# A minibinder against FGAM synthase: substitutions at the interface

## The starting interface

The starting design was a 68-residue minibinder that laid its β-strands against a largely β-stranded surface of phosphoribosylformylglycinamidine (FGAM) synthase from Coriobacteriia. The target sequence may represent a single domain. All structures and outcomes were predicted computationally, and none was tested experimentally.

Target sequence: MGLFGFGKKKSPTYTYKMLFSSPFNYERDHQIKSLALKRLNDAGVVVSNTKTTVMGPGAKSEFTGEPGEAIIITNDAIDGRASFMTIEVKTNEASAEAINAAFADIKSILFDADIFFREF

Starting binder sequence: MKRIILFILDKDGKAAQRPNDIIVPDGEERERAREVFEKDADELEARGIDDLLGVVFTEDDSYFVLRR

This is the structural model for those sequences.
Amino acid sequence: MGLFGFGKKKSPTYTYKMLFSSPFNYERDHQIKSLALKRLNDAGVVVSNTKTTVMGPGAKSEFTGEPGEAIIITNDAIDGRASFMTIEVKTNEASAEAINAAFADIKSILFDADIFFREF
Amino acid sequence: MKRIILFILDKDGKAAQRPNDIIVPDGEERERAREVFEKDADELEARGIDDLLGVVFTEDDSYFVLRR
């Protein structure tokens, strides 16, 4: 128990890290982010605003909604041969179980489409 | 002690071997990763796998690359 008015409750944050064994590609980046957004929204992370910053080579997309609800996806190009994507989820609405199930579903769908990565 | 994970990628971005999960003394992450990378890269190059890139992930979710 902290001092009232000084303790700020933060939304839980969940992170999923993926090292893709293929070069950064903007079309693939968009496709993966769209899949992630869909699955995380279905899990209860309701977001409506989007801001994408292209940082060559790489891109960061921020999806936000009500305070405490956000999906932040960063995808860094690595030497023209790989990319490193991080999905960060902030939510008060979705459960940890639902978020982790969404990450597993995203992995399954990507692997079924021959889009491989190492999680860690 | 700190944990680092070293991936060694070939020219196509595929893992040339299993990643190394290495426990190193604080502040020695880069030096220890370089030692492992050089040794493993020598072995891989002896097997005909060249143009290798090391990618090292640290506990603070940052990464750095190592080149021959």

Three aromatic binder residues spanned the interface. Phe7 lay against target Leu19, Arg118 and Phe120, Phe57 against target Leu19, Phe84 and Phe120, and Tyr63 against target Asp76, Ile78 and Phe84. Beside them, binder Ile5 met target Phe120, binder Val55 met target Ile78, and binder Leu53 rested on target Asp79 and Arg81.

Binder Asp10 and Asp51 made backbone hydrogen bonds to target Arg81. Salt bridges joined binder Asp51, Asp61 and Arg67 to target Arg81, Lys17 and Asp79, respectively. All substitutions were in the binder, and each variant was built from and compared with the best design so far.

## The loop after the first strand and the sheet's flank

The first variant combined p.Phe7Tyr and p.Gly13Tyr, and predicted binding was greatly reduced. Phe7 had occupied a mostly nonpolar site, while Gly13 had only grazed target Ser21 and Arg81. The variant could not be placed reliably on the target. Burying a hydroxyl or crowding the loop could each have been responsible.

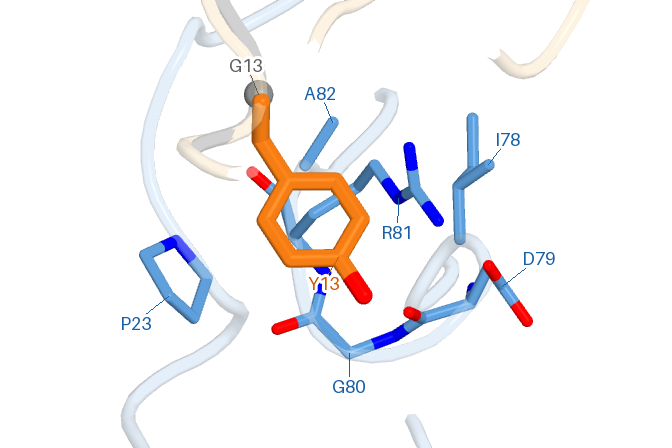
The p.Gly13Tyr site on the earlier design's pose, near target Ile78, Asp79 and Arg81, with the old side chain gray, the new one orange and target residues blue. These views use one predicted model apiece and draw its polar contacts as dashes; the text counts only contacts that most of the models share.

Pairing p.Lys14His with p.Leu53Tyr gave a large predicted loss. Lys14 had made marginal contact with target Ser21, whereas Leu53 had lain against target Asp79 and Arg81. No dependable complex emerged. The closer involvement of Leu53 made it the likelier cause, although this pair could not establish that.

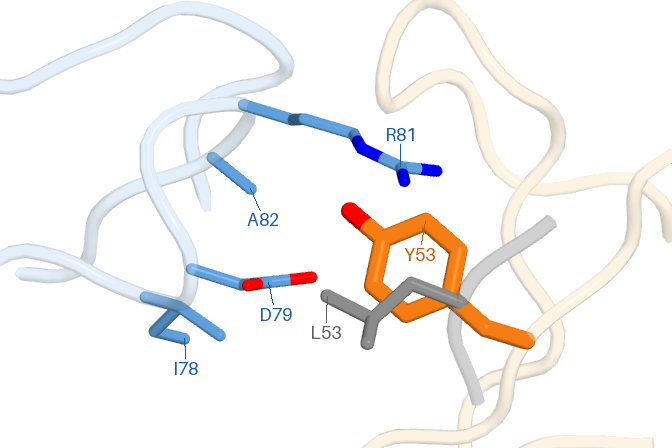
The p.Leu53Tyr site beside target Ile78, Asp79, Arg81 and Ala82.

On its own, p.Gly13Arg was strongly disfavored by the calculation. A glycine close to target Ser21 and Arg81 became a long, positively charged residue, and the binding mode became uncertain. The loop may have needed glycine's small size or backbone freedom, which would also fit the earlier tyrosine result. Repulsion from target Arg81 could have added to the cost.

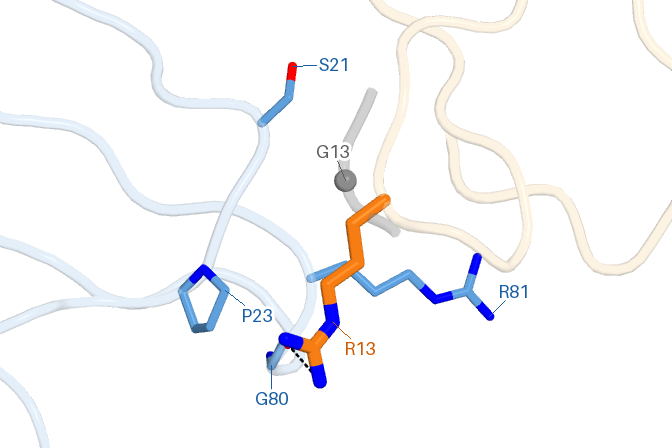
The p.Gly13Arg site with target Ser21, Pro23, Gly80 and Arg81.

With p.Val65Ile, predicted binding was improved. Both side chains, on the binder's fourth strand, only brushed target Ile78, but nearby binder Tyr63 gained a hydrogen bond to target Asp76. Isoleucine retains the β-branching that suits a strand, and its extra carbon may have adjusted the local fit. This variant became the best design so far.

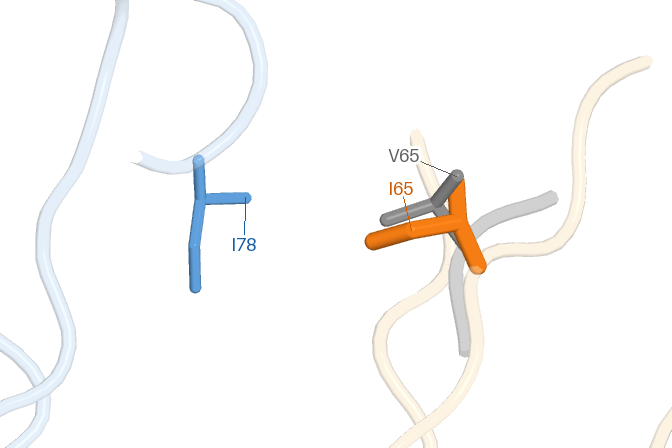
The p.Val65Ile site opposite target Ile78.

The variant carrying p.Asp12Phe and p.Gly13Tyr came out far behind in the prediction. Both original residues had lightly touched target Ser21 and Arg81, and no credible placement was found with aromatic rings in their stead. This was consistent with a need for glycine at position 13, leaving the effect of Phe12 unresolved.

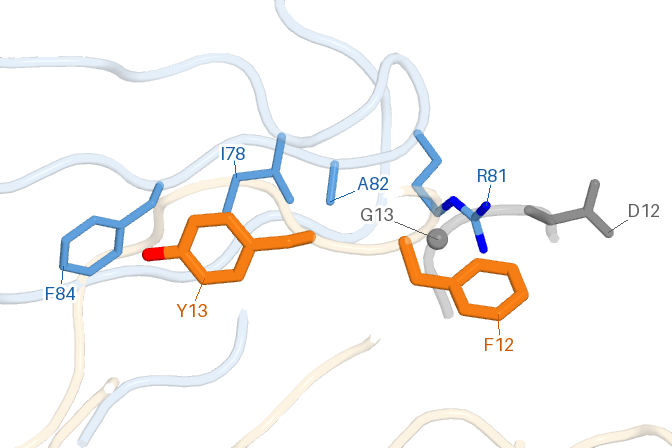
Substitutions p.Asp12Phe and p.Gly13Tyr on the earlier pose, with target Ile78, Arg81, Ala82 and Phe84.

## The hydrophobic face of the sheet

Together, p.Leu9Tyr and p.Tyr63Ala sharply reduced predicted binding. Leu9 had been at the fringe of target Arg81 and Ala82. Tyr63 had covered target Ile78 and Phe84 while hydrogen bonding to target Asp76, a dual role that alanine cannot fill. That loss plausibly explained the poorly defined complex, though added bulk at position 9 may have contributed.

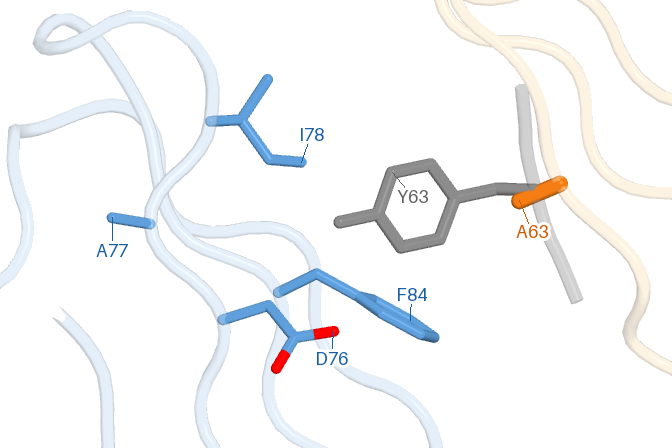
Substitution p.Tyr63Ala on the earlier pose, with target Asp76, Ala77, Ile78 and Phe84.

Tested alone, p.Leu53Tyr produced a large predicted loss. Leucine's packing against target Asp79 and Arg81 gave way to an uncertain arrangement, so this substitution was damaging without any change at binder Lys14. A compact aliphatic side chain apparently fitted this target loop better than a long, rigid aromatic one.

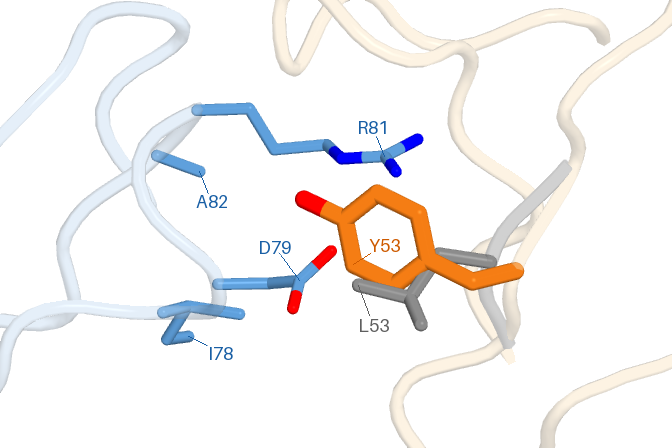
Substitution p.Leu53Tyr on the earlier pose, near target Ile78, Asp79, Arg81 and Ala82.

The single substitution p.Tyr63Val was heavily disfavored by the calculation. Valine is hydrophobic and suits strands, yet the binder no longer adopted a convincing position. Position 63 probably needed tyrosine's reach across target Ile78 and Phe84, its hydrogen bond to target Asp76, or both.

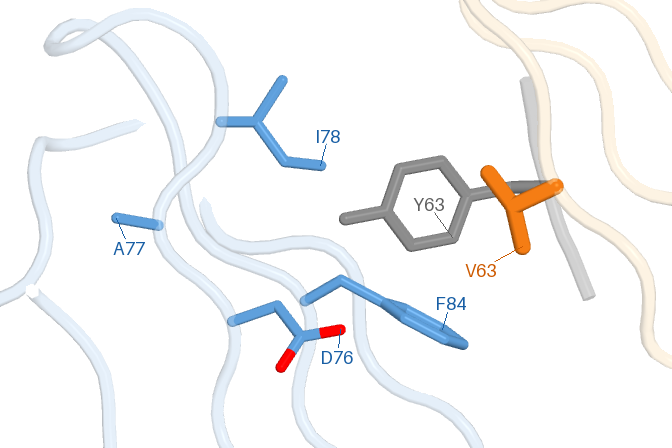
Substitution p.Tyr63Val on the earlier pose, facing target Asp76, Ala77, Ile78 and Phe84.

Combining p.Phe7Val with p.Lys11Asp left the variant far behind in the prediction. Its contacts could not be assigned with confidence. Valine removed the ring that had spanned target Leu19, Arg118 and Phe120, while aspartate reversed a charge at the margin of target Arg81. Lost packing was a reasonable explanation, but the two effects were not separated.

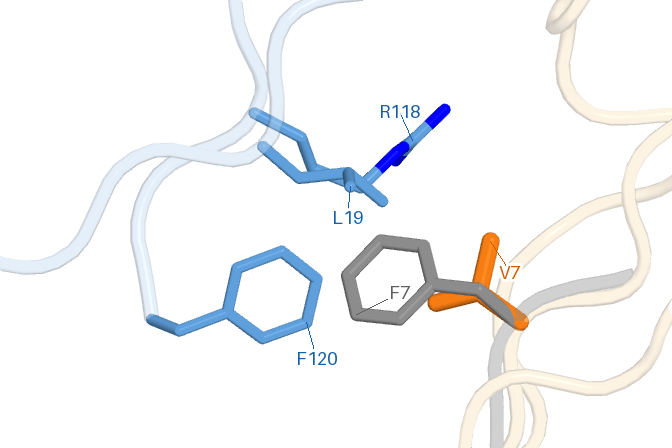
The p.Phe7Val site with target Leu19, Arg118 and Phe120.

For p.Phe57Asn with p.Asp61Glu, predicted binding was much reduced. Phe57 had nestled among target Leu19, Phe84 and Phe120, and Asp61 had paired with target Lys17. No reliable binding mode remained. Because glutamate preserved the charge, suspicion fell mainly on placing a small polar amide against a hydrophobic patch.

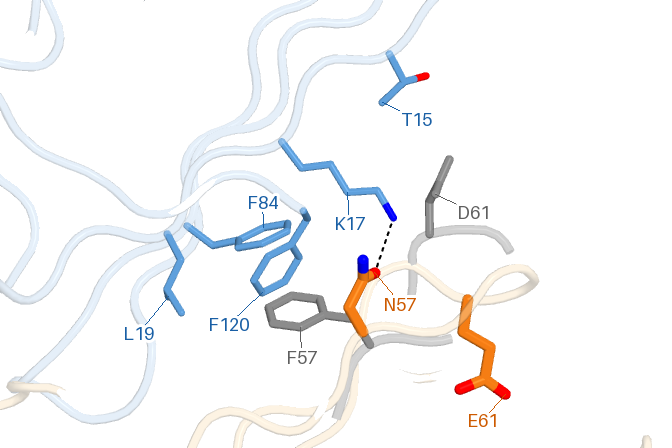
Substitutions p.Phe57Asn and p.Asp61Glu with target Lys17, Leu19, Phe84 and Phe120.

Substitutions p.Ile5Val and p.Phe57Trp brought a large predicted loss. Both original side chains had contacted target Phe120, and the variant lacked a well-defined position. Tryptophan may have been too large for the space that phenylalanine filled, although the simultaneous shortening of residue 5 prevented a firm assignment.

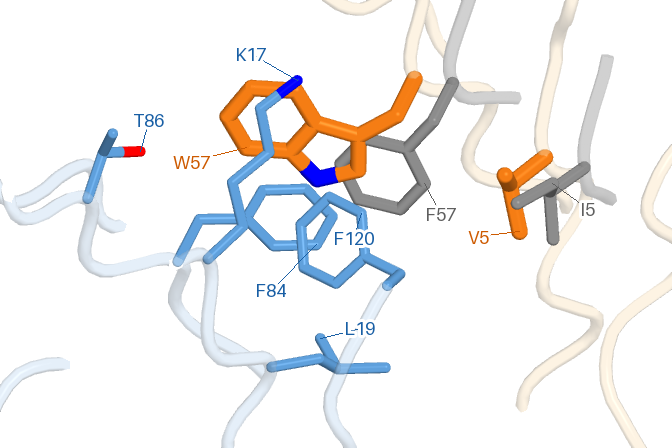
Substitutions p.Ile5Val and p.Phe57Trp near target Leu19, Phe84, Thr86 and Phe120.

## The charged rim and the adjoining core

The variant with p.Arg18Glu and p.Asp61Asn came out ahead in the prediction. Binder Arg18 had made no consistent target contact, whereas Glu18 formed a salt bridge with target Arg118. Asn61 gave up the salt bridge to target Lys17 and made only glancing contacts with target Thr15, Lys17, Phe84 and Glu88.

The new charge pair may have outweighed the old one, and a neutral amide may have been easier to accommodate near the acidic target Glu88. Neither substitution was tested alone, and both were carried forward with Ile65.

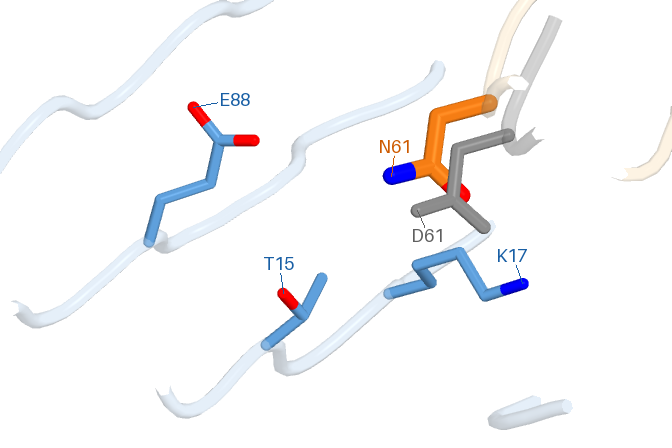
The p.Asp61Asn site with target Thr15, Lys17 and Glu88.

Introducing p.Asp12Ala and p.Phe57Glu greatly reduced predicted binding. Asp12 had been peripheral, near target Ser21 and Arg81, while Phe57 had faced target Leu19, Phe84 and Phe120. The resulting complex was too uncertain to interpret. Burying a carboxylate among nonpolar groups is costly, which suggested position 57 as the main cause.

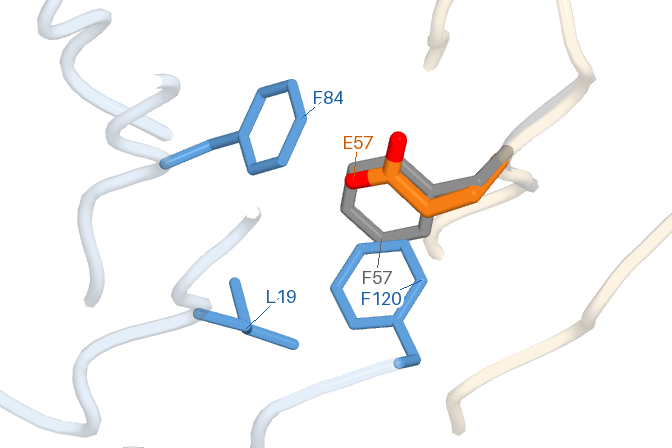
Substitution p.Phe57Glu on the earlier pose, with target Leu19, Phe84 and Phe120.

After p.Ile5Val and p.Leu52Ala, predicted binding was essentially unchanged. Val5 still reached target Phe120, and Ala52 lost only a faint contact with target Arg81. Both positions seemed to tolerate trimming, which pointed toward tryptophan as the problem in the earlier variant containing Val5. Neither substitution was retained.

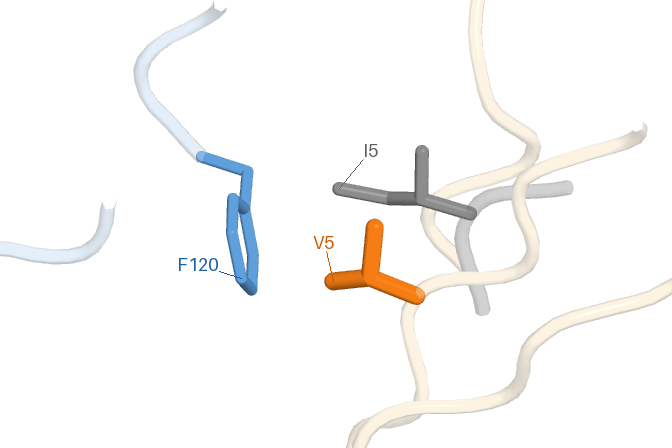
The p.Ile5Val site beside target Phe120.

## Around target Leu19 and Ile78

The combination of p.Phe7Leu and p.Leu53Trp was strongly disfavored by the calculation. No trustworthy arrangement replaced the packing of Phe7 on target Leu19, Arg118 and Phe120, or of Leu53 on target Asp79 and Arg81. Tryptophan may have crowded position 53, as tyrosine seemed to, and leucine lacked the flat face of Phe7. Keeping both positions hydrophobic was not sufficient.

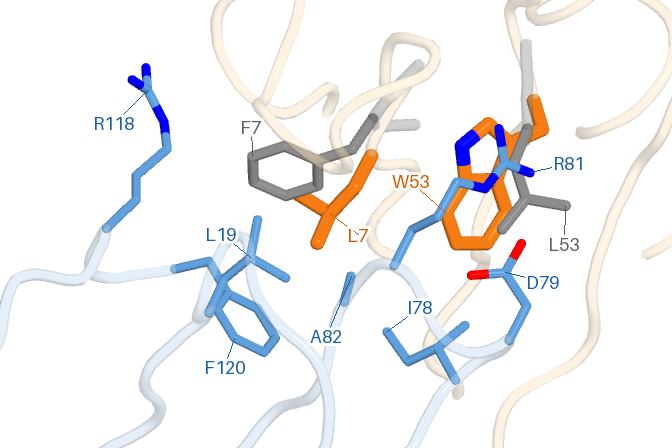
Substitutions p.Phe7Leu and p.Leu53Trp with target Leu19, Asp79, Arg81, Arg118 and Phe120.

Pairing p.Ala15Pro with p.Val55Ala gave a large predicted gain. Ala15 had only skimmed target Arg118, whereas Pro15 settled against target Leu19. Ala55 kept valine's contact with target Ile78. Elsewhere, binder Gly13 gained a backbone hydrogen bond to target Ser21, binder Tyr63 hydrogen bonded to the backbone of target Ala77, and binder Ile65 now packed against target Ile78.

Proline may have stiffened the loop in a suitable shape, and the smaller alanine may have let the sheet approach more closely. Their separate contributions were unknown, and both entered the best design so far.

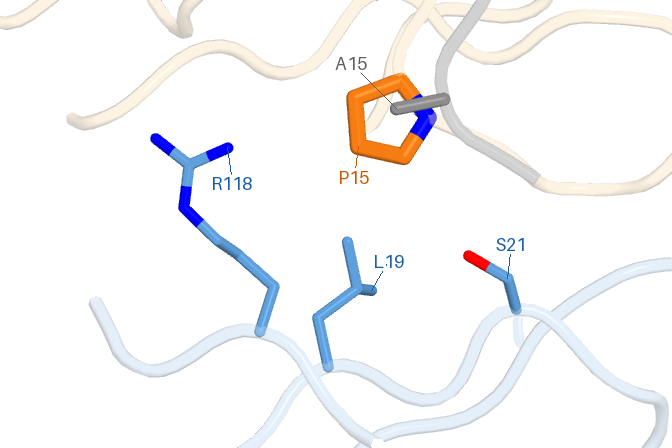
The p.Ala15Pro site with target Leu19, Ser21 and Arg118.

With p.Ala55Gly and p.Phe57Val, the variant fell far behind in the prediction. Ala55 had contacted target Ile78, and Phe57 by this stage lay against target Ile78, Phe84 and Phe120. Shrinking both left the binder without a reliable placement, probably because too much nonpolar surface was removed. Glycine may also have loosened the third strand.

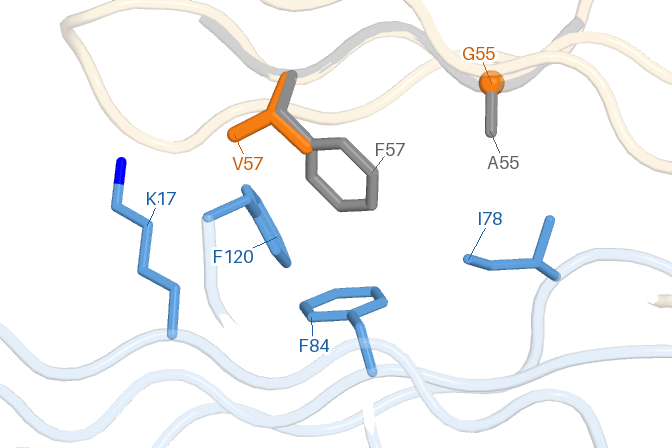
Substitutions p.Ala55Gly and p.Phe57Val on the earlier pose, with target Lys17, Ile78, Phe84 and Phe120.

## The whole interface

The best design overall carried p.Ala15Pro, p.Arg18Glu, p.Val55Ala, p.Asp61Asn and p.Val65Ile. It came out far ahead of the starting design in the prediction, with a confidently modelled interface in which binder Asn61 hydrogen bonded to target Glu88 and binder Lys14 rested on target Ser21.

Final binder sequence: MKRIILFILDKDGKPAQEPNDIIVPDGEERERAREVFEKDADELEARGIDDLLGAVFTEDNSYFILRR

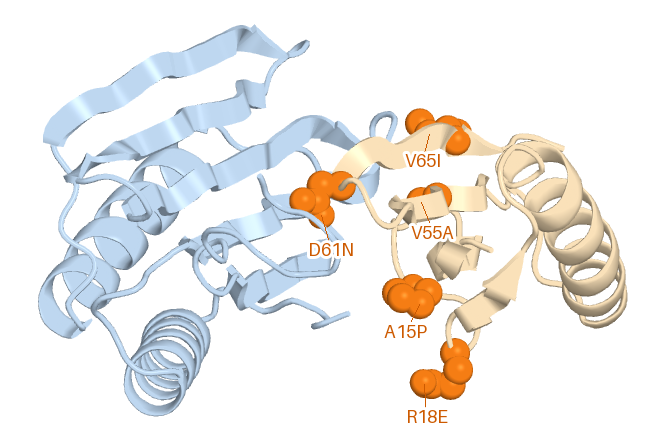
The final complex, with the target pale blue, the binder pale orange and side chains that differ from the start as orange spheres.

The predictions favored a binder that covered target Leu19, Ile78, Phe84 and Phe120 with closely fitted nonpolar groups. Binder Phe7, Phe57 and Tyr63 carried this surface, with the tyrosine also hydrogen bonding to target Asp76 and Ala77. Around them, the preferred binder had a medium aliphatic Leu53, a small Ala55, a β-branched Ile65, and a loop containing Gly13 and Pro15. At the rim, it offered complementary polar partners: Glu18 for target Arg118, Asp10 and Asp51 for target Arg81, Arg67 for target Asp79, and a neutral Asn61 for target Glu88.

The clearest things to avoid, from single substitutions, were arginine at binder position 13, tyrosine at 53 and valine at 63. Every variant that replaced binder Phe7 or Phe57 was also disfavored, though always with a second substitution present. Overall, the calculation favored keeping the aromatic core intact, adjusting its neighbors by small steps in size, and matching the target's charges at the edge.